# Substitutions in a minibinder against y4jC

The starting design was a 69-residue minibinder against y4jC, an uncharacterized protein from Sinorhizobium fredii. All structures and binding outcomes described here were computed rather than measured.

Target sequence: MIGPSRGLRIMVATQPVDFRRGMNGLVALVGSALLADPYCGDIFVFRAKRCDRLRCIYWDGSGMILSTKWLESGKFIFPPVKDGALHMSPEEFSLLVAGLDWTRVKRKPVKRPTKVA

Starting design: NPKVPETIDFVFNGERYTMKAIRYREDGLTVWDITVTRKSDGKKTRFQIVISYDANFAEALQYVLIFFQ

Co-folded model of the target and the binder:
Amino acid sequence: MIGPSRGLRIMVATQPVDFRRGMNGLVALVGSALLADPYCGDIFVFRAKRCDRLRCIYWDGSGMILSTKWLESGKFIFPPVKDGALHMSPEEFSLLVAGLDWTRVKRKPVKRPTKVA
Amino acid sequence: NPKVPETIDFVFNGERYTMKAIRYREDGLTVWDITVTRKSDGKKTRFQIVISYDANFAEALQYVLIFFQ
């Protein structure tokens, strides 16, 4: 059983990427465009020009995982195009990947097992 | 090169789903092409999981479930 990941971060690249890039191409973009370590265990999110698909790339401890989701209808609500990347909370990420409006979510922890007062 | 889909039913957050998945290899990577259907209304969601190691069906399911969080 794998316990919850503490300190896990989600970074969303704001510039669209050509999804014909394979896993190696996106790994290189994490390093070159986001100036981040693709093997750190954080989830790196890329968008296409079309807003109907989203890709995540991350190191799971054993290998690199490239996950793509397509919406049957509607569009992902991506952050505005700007230089660099946006960090997201797990709550915002859940809404983003569901194709829902994440922009009004307050950044609160909702994962109670790791909170000890 | 067989393209026989693997199928599993699962429950998430009170809803019943069917996952159908086809596994193949491309450029030394394992690719899972996946359709998840919600049984209550038939809504389909399409995923692709590309993995740098030889992952089995149970591992592919775990990576789909990050989208159900």
């Amino acid at each position: 059983m794998i316990g919850p990941s503490r300190g896990l971060r989600i970074m969303v690249a704001t510039q669209p990427v050509d999804f014909r890039r394979g896993m190696n191409g996106l790994v290189a973009l994490v390093g070159s465009a986001l100036l981040a370590d693709p093997y750190c265990g954080d989830i790196f999110v890329f968008r296409a020009k079309r807003c109907d698909r989203l890709r995540c790339i991350y190191w799971d401890g054993s290998g690199m995982i490239l996950s793509t989701k397509w919406l049957e209808s509607g569009k992902f609500i991506f952050p505005p195009v700007k230089d660099g990347a946006l960090h997201m909370s797990p709550e915002e990420f859940s809404l983003l990947v569901a194709g829902l409006d994440w922009t009004r979510v307050k950044r609160k922890p909702v994962k109670r097992p790791t909170k000890v007062a | 090169n067989p393209k026989v889909p693997e199928t599993i039913d699962f429950v998430f957050n009170g809803e019943r789903y069917t996952m159908k998945a086809i596994r193949y290899r491309e450029d030394g990577l394992t690719v899972w092409d996946i359709t998840v259907t919600r049984k209550s209304d038939g809504k389909k969601t399409r995923f692709q999981i590309v993995i740098s190691y030889d992952a089995n069906f149970a591992e592919a399911l775990q990576y789909v479930l990050i989208f159900f969080q």

The binder's fourth strand and following loop ran along a target strand, with R46, Q48, V50 and S52 making backbone hydrogen bonds to target W70, T68, L66 and M64, respectively. Binder Y53 and Y63 hydrogen-bonded to target D60. From the binder's helix, I66 rested on target Y58, and F67 on target C56, S67, K69 and V97.

Each variant was built on and compared with the reference, the best design at that point.

## Q48W, V50M and Y53S

Relative to the starting design, Q48W, V50M and Y53S were predicted to strongly disfavor complex formation. Binder W48 added packing on target T68, but M50 lost packing on target L66, and S53 lost the hydrogen bond to target D60. Either loss could have contributed.

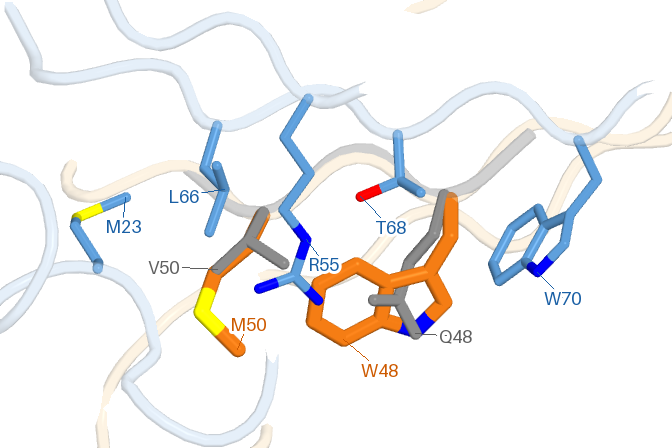
Q48W and V50M near target M23, L66, T68 and W70, with old side chains gray, new ones orange and target residues blue. In every panel, a dashed line is a polar contact in that particular model; the text counts only contacts that most of the models share.

## D9N and F67L

The modelled complex bearing D9N and F67L was likely tighter than the reference. Binder position 9 stayed off the interface. Binder L67 gave up target C56 and V97 but gained a backbone hydrogen bond to K69. The smaller leucine may have seated the helix better, although its effect was not isolated. Both substitutions were carried forward.

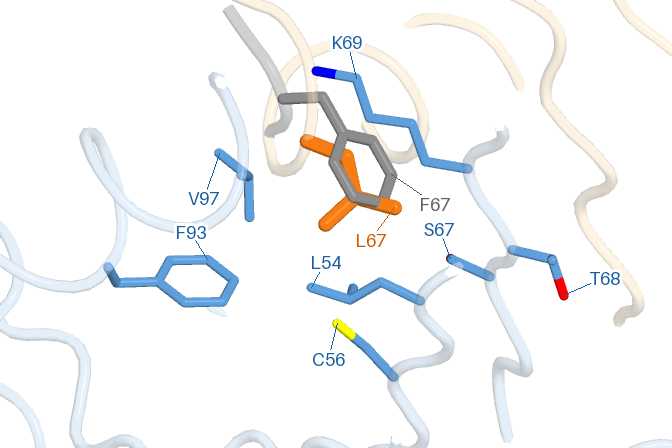
F67L among target C56, S67, K69 and V97.

## K44H, V50F and F68W

Introduced together, K44H, V50F and F68W had little effect on predicted binding. Binder H44 added packing on target E72, F50 traded target M23 for L66, and W68 remained peripheral. Binder Y53 lost its hydrogen bond to target D60, perhaps offsetting any gain.

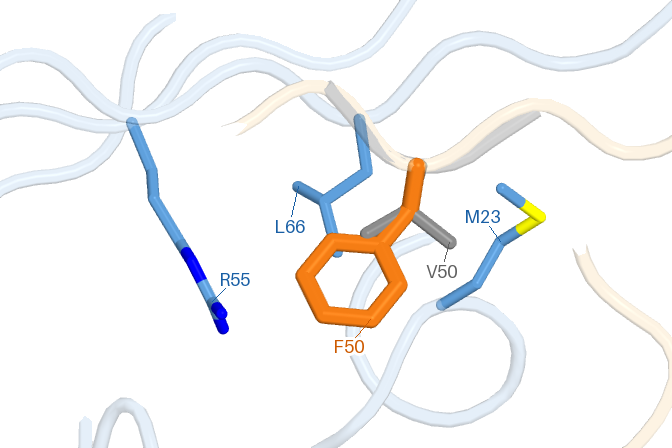
V50F beside target M23, R55 and L66.

## F68Y

In the F68Y variant, the binder's computed hold was essentially unchanged. Either ring only grazed target K69, apparently leaving the added hydroxyl little to do.

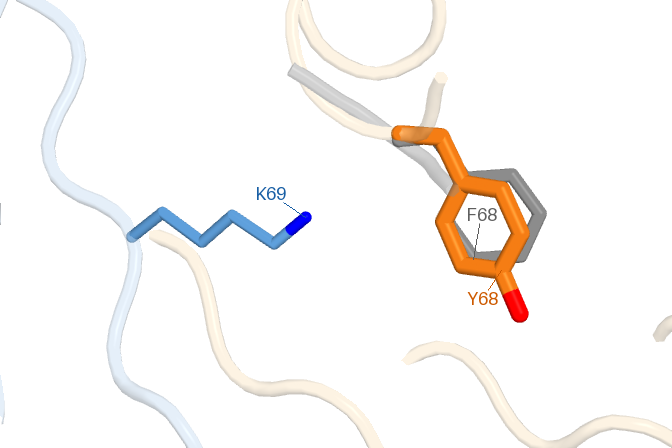
F68Y near target K69.

## Q48E and I49V

Q48E with I49V was expected to weaken the complex slightly. Binder E48 formed a salt bridge with target R55, while the shorter V49 drew away from target S67. The new charge pair may not have repaid the lost packing.

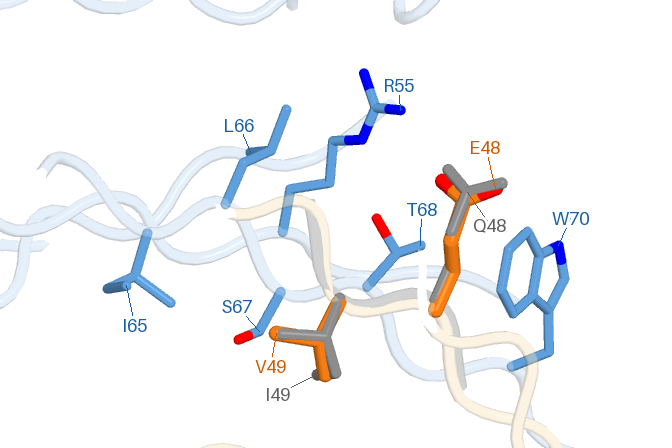
Q48E and I49V with target R55, S67 and W70.

## Q48T and V50L

Compared with the reference, the binder carrying Q48T and V50L showed a large loss of predicted affinity. Backbone pairing survived, but binder L50 shifted from target M23 to L66, and binder S52 and Y63 lost packing on target M64 and Y58, respectively. F50 had made a similar shift in a neutral variant, so the contacts do not fully explain the loss.

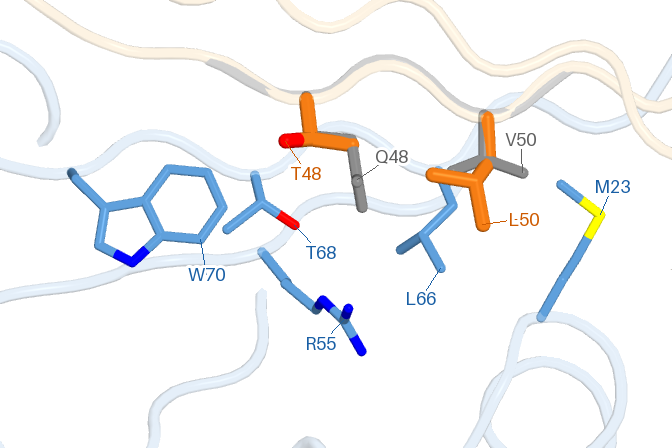
Q48T and V50L near target M23, L66 and W70.

## R46L and F47Q

R46L and F47Q seemed to disfavor complex formation in the predictions. Both positions kept their contacts, with target W70 and K69 respectively, although binder T45 slipped off K69. Arginine may lie better against tryptophan, and phenylalanine along lysine's aliphatic stem, than their replacements did.

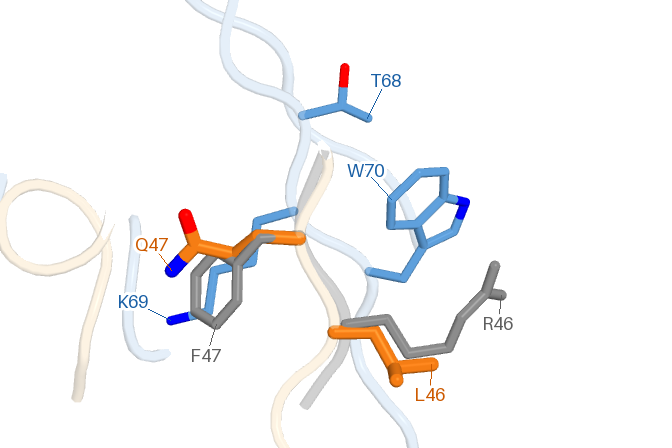
R46L and F47Q against target T68, K69 and W70.

## K20D, Q48E and I49V

With K20D, Q48E and I49V, the modelled complex was likely no different from the reference. Binder E48 again paired with target R55, and V49 again loosened from target S67. Binder D20 had no lasting target contact, leaving the small difference from Q48E and I49V alone unexplained.

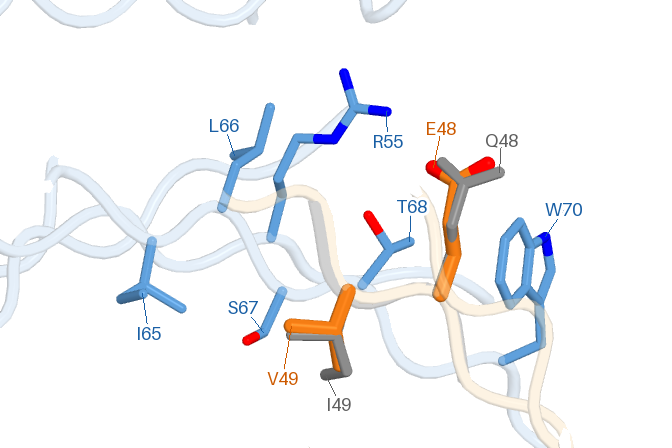
Q48E and I49V beside target R55, S67 and T68.

## Q62R, Y63H and F68L

When introduced together, Q62R, Y63H and F68L improved predicted binding. Binder H63 kept tyrosine's contacts with target Y58, D60 and I65 and added a hydrogen bond to Y58. Binder R62 brought a positive charge just within reach of target D60, while L68 stayed marginal. A better polar match is plausible, but no single substitution can take the credit. All three entered the reference.

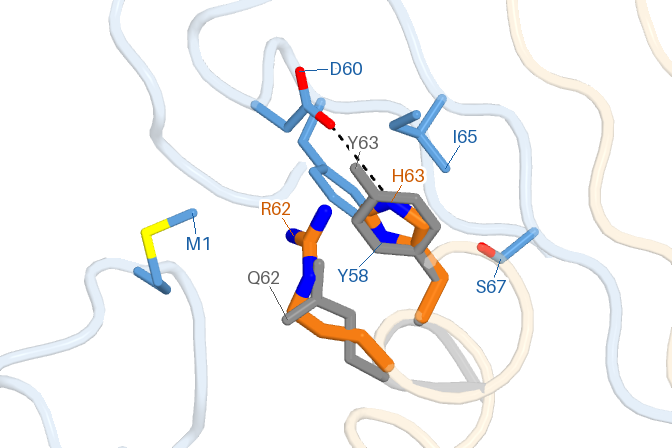
Y63H and Q62R around target Y58, D60 and I65.

## L29N

With L29N, the binder's predicted hold stayed about the same. Both side chains only brushed target M23 in this comparison, which may explain why a polar residue was tolerated.

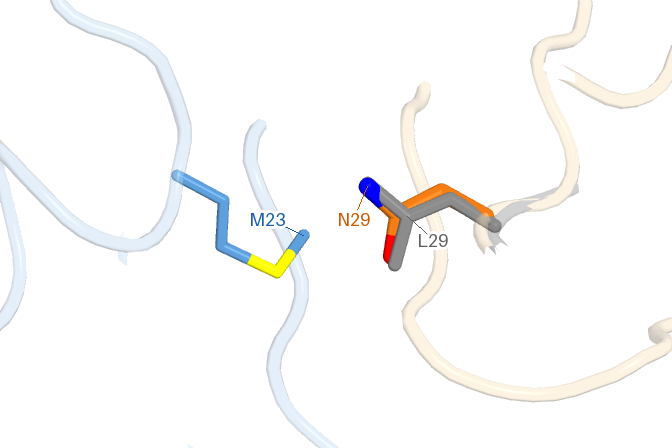
L29N next to target M23.

## I51S

I51S was expected to strengthen the complex slightly. Serine gave up isoleucine's packing on target I65, and binder Y53 gained contact with that residue. The smaller side chain may have made room for the tyrosine. I51S was carried forward.

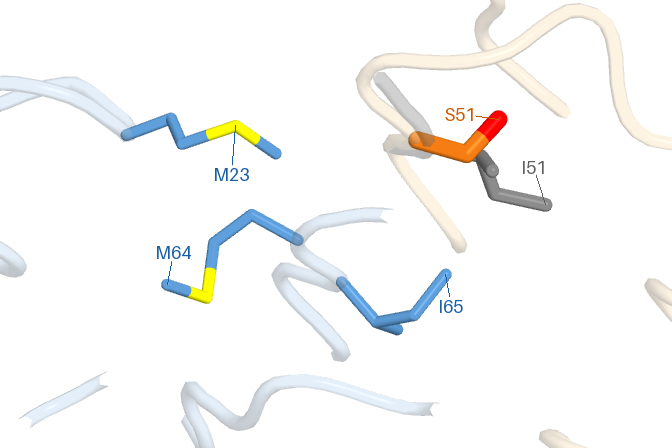
I51S near target M23, M64 and I65.

## T45W and R62V

Against the new reference, T45W with R62V showed a slight loss of computed affinity. The bulky binder W45 lost threonine's packing on target K69, and V62 removed the salt bridge that binder R62 now made with target D60. Either could account for the decline.

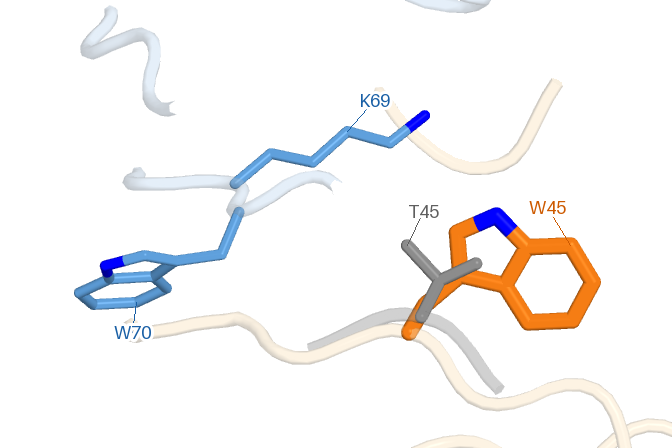
T45W beside target K69 and W70.

## K39H

K39H seemed to leave predicted complex formation unaffected. Neither side chain at this binder loop position made sustained contact with the target.

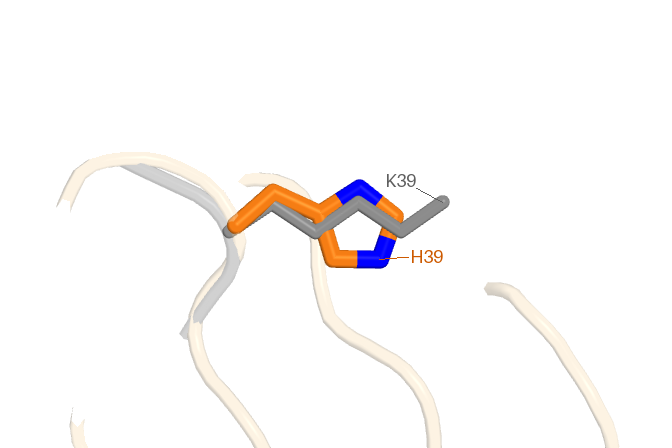
K39H, with no target residue close enough to draw.

## K43N, Q48L and H63F

The modelled complex bearing K43N, Q48L and H63F was about as tight as the reference. Binder F63 preserved the ring's packing but could not hydrogen-bond to target Y58 or D60. Binder N43 gained a hydrogen bond to target E72, possibly compensating, and L48 still lay on target W70.

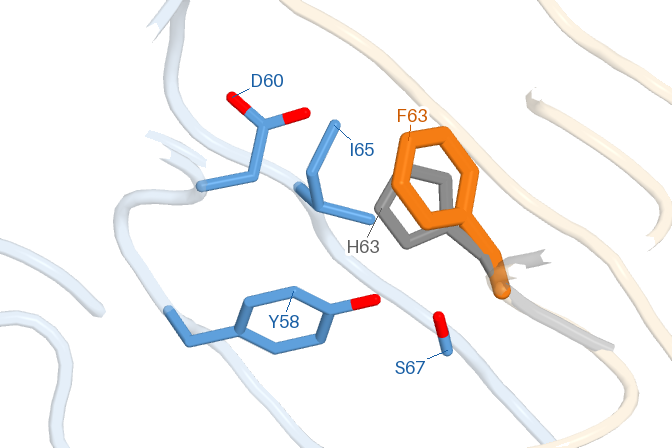
H63F among target Y58, D60 and I65.

## Q48E and I49V on the updated reference

Introduced into this reference, Q48E and I49V had no appreciable effect on predicted binding. The same exchange recurred: a salt bridge to target R55 was gained and packing on target S67 faded.

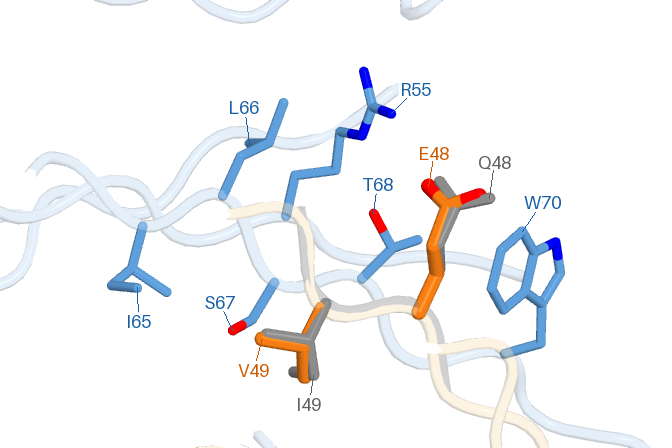
Q48E and I49V facing target R55, S67 and W70.

## H63S

In the H63S variant, the computed hold was largely unchanged. Serine kept the hydrogen bond to target Y58 but lost the one to D60, along with the ring's packing. Those lost contacts therefore appeared dispensable in this background.

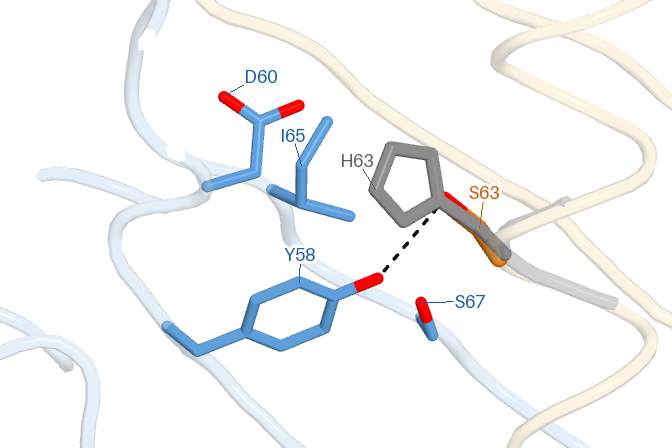
H63S near target Y58, D60 and I65.

## F47L, S51I and Q69N

F47L, S51I and Q69N were expected to weaken the complex. Binder L47 still touched target K69, while restoring I51 cost binder Y53 its contact with target I65. The shorter binder N69 hydrogen-bonded to the backbone of target S94 but left V97 and A98. Reversing I51S probably contributed, though the effects were not separated.

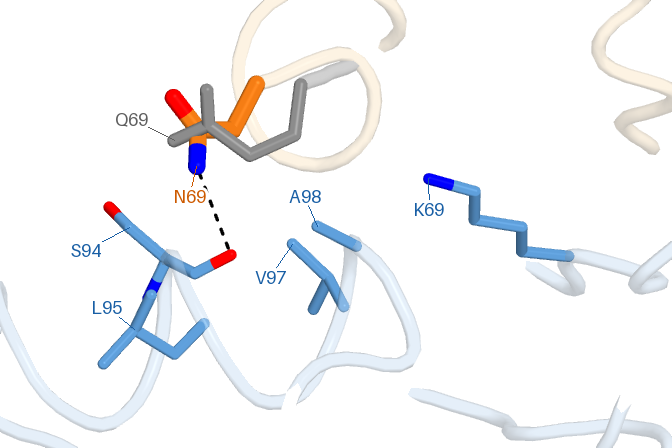
Q69N beside target S94, V97 and A98.

## Q48E

Compared with the reference, Q48E alone showed essentially no change in predicted affinity. The salt bridge to target R55 formed again, while binder Q69 lost packing on target S94 and V97. The cost of desolvating the charges may have cancelled their attraction.

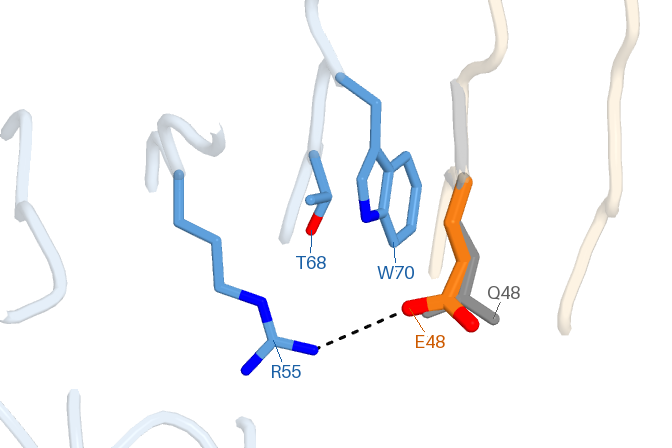
Q48E with target R55, T68 and W70.

## The design with D9N, I51S, Q62R, Y63H, F67L and F68L

The best design overall carried these six substitutions and was predicted to bind far better than the start, with a confidently modelled interface.

Final sequence: NPKVPETINFVFNGERYTMKAIRYREDGLTVWDITVTRKSDGKKTRFQIVSSYDANFAEALRHVLILLQ

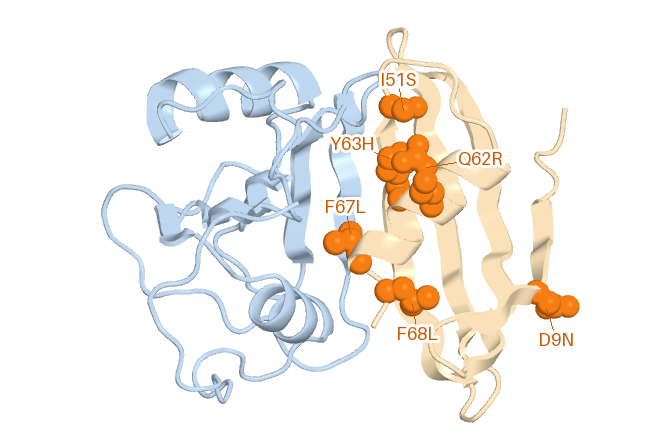
The final complex, with the target pale blue, the binder pale orange and side chains that differ from the start as orange spheres.

## What the target wants from a binder

The predictions favored a binder strand paired through positions 46, 48, 50 and 52 with the target's edge from M64 to W70. They supported keeping the binder's long R46, aromatic F47, compact V50 and hydrogen-bonding Y53, although the evidence came from combined substitutions. Binder position 48 tolerated glutamate or leucine, and a small serine was slightly preferred at 51.

On the binder's helix, the favored combination placed a positive R62 by target D60, a polar H63 by target Y58, and hydrophobic I66 and L67 against target F93, with the terminal Q69 reaching target S94, V97 and A98. Binder positions 29, 39, 63 and 68 were permissive.

The predictions argued most strongly against Q48W with V50M and Y53S, and against Q48T with V50L. Both variants that replaced binder F47 also fared worse, making its ring the safer choice beside target K69.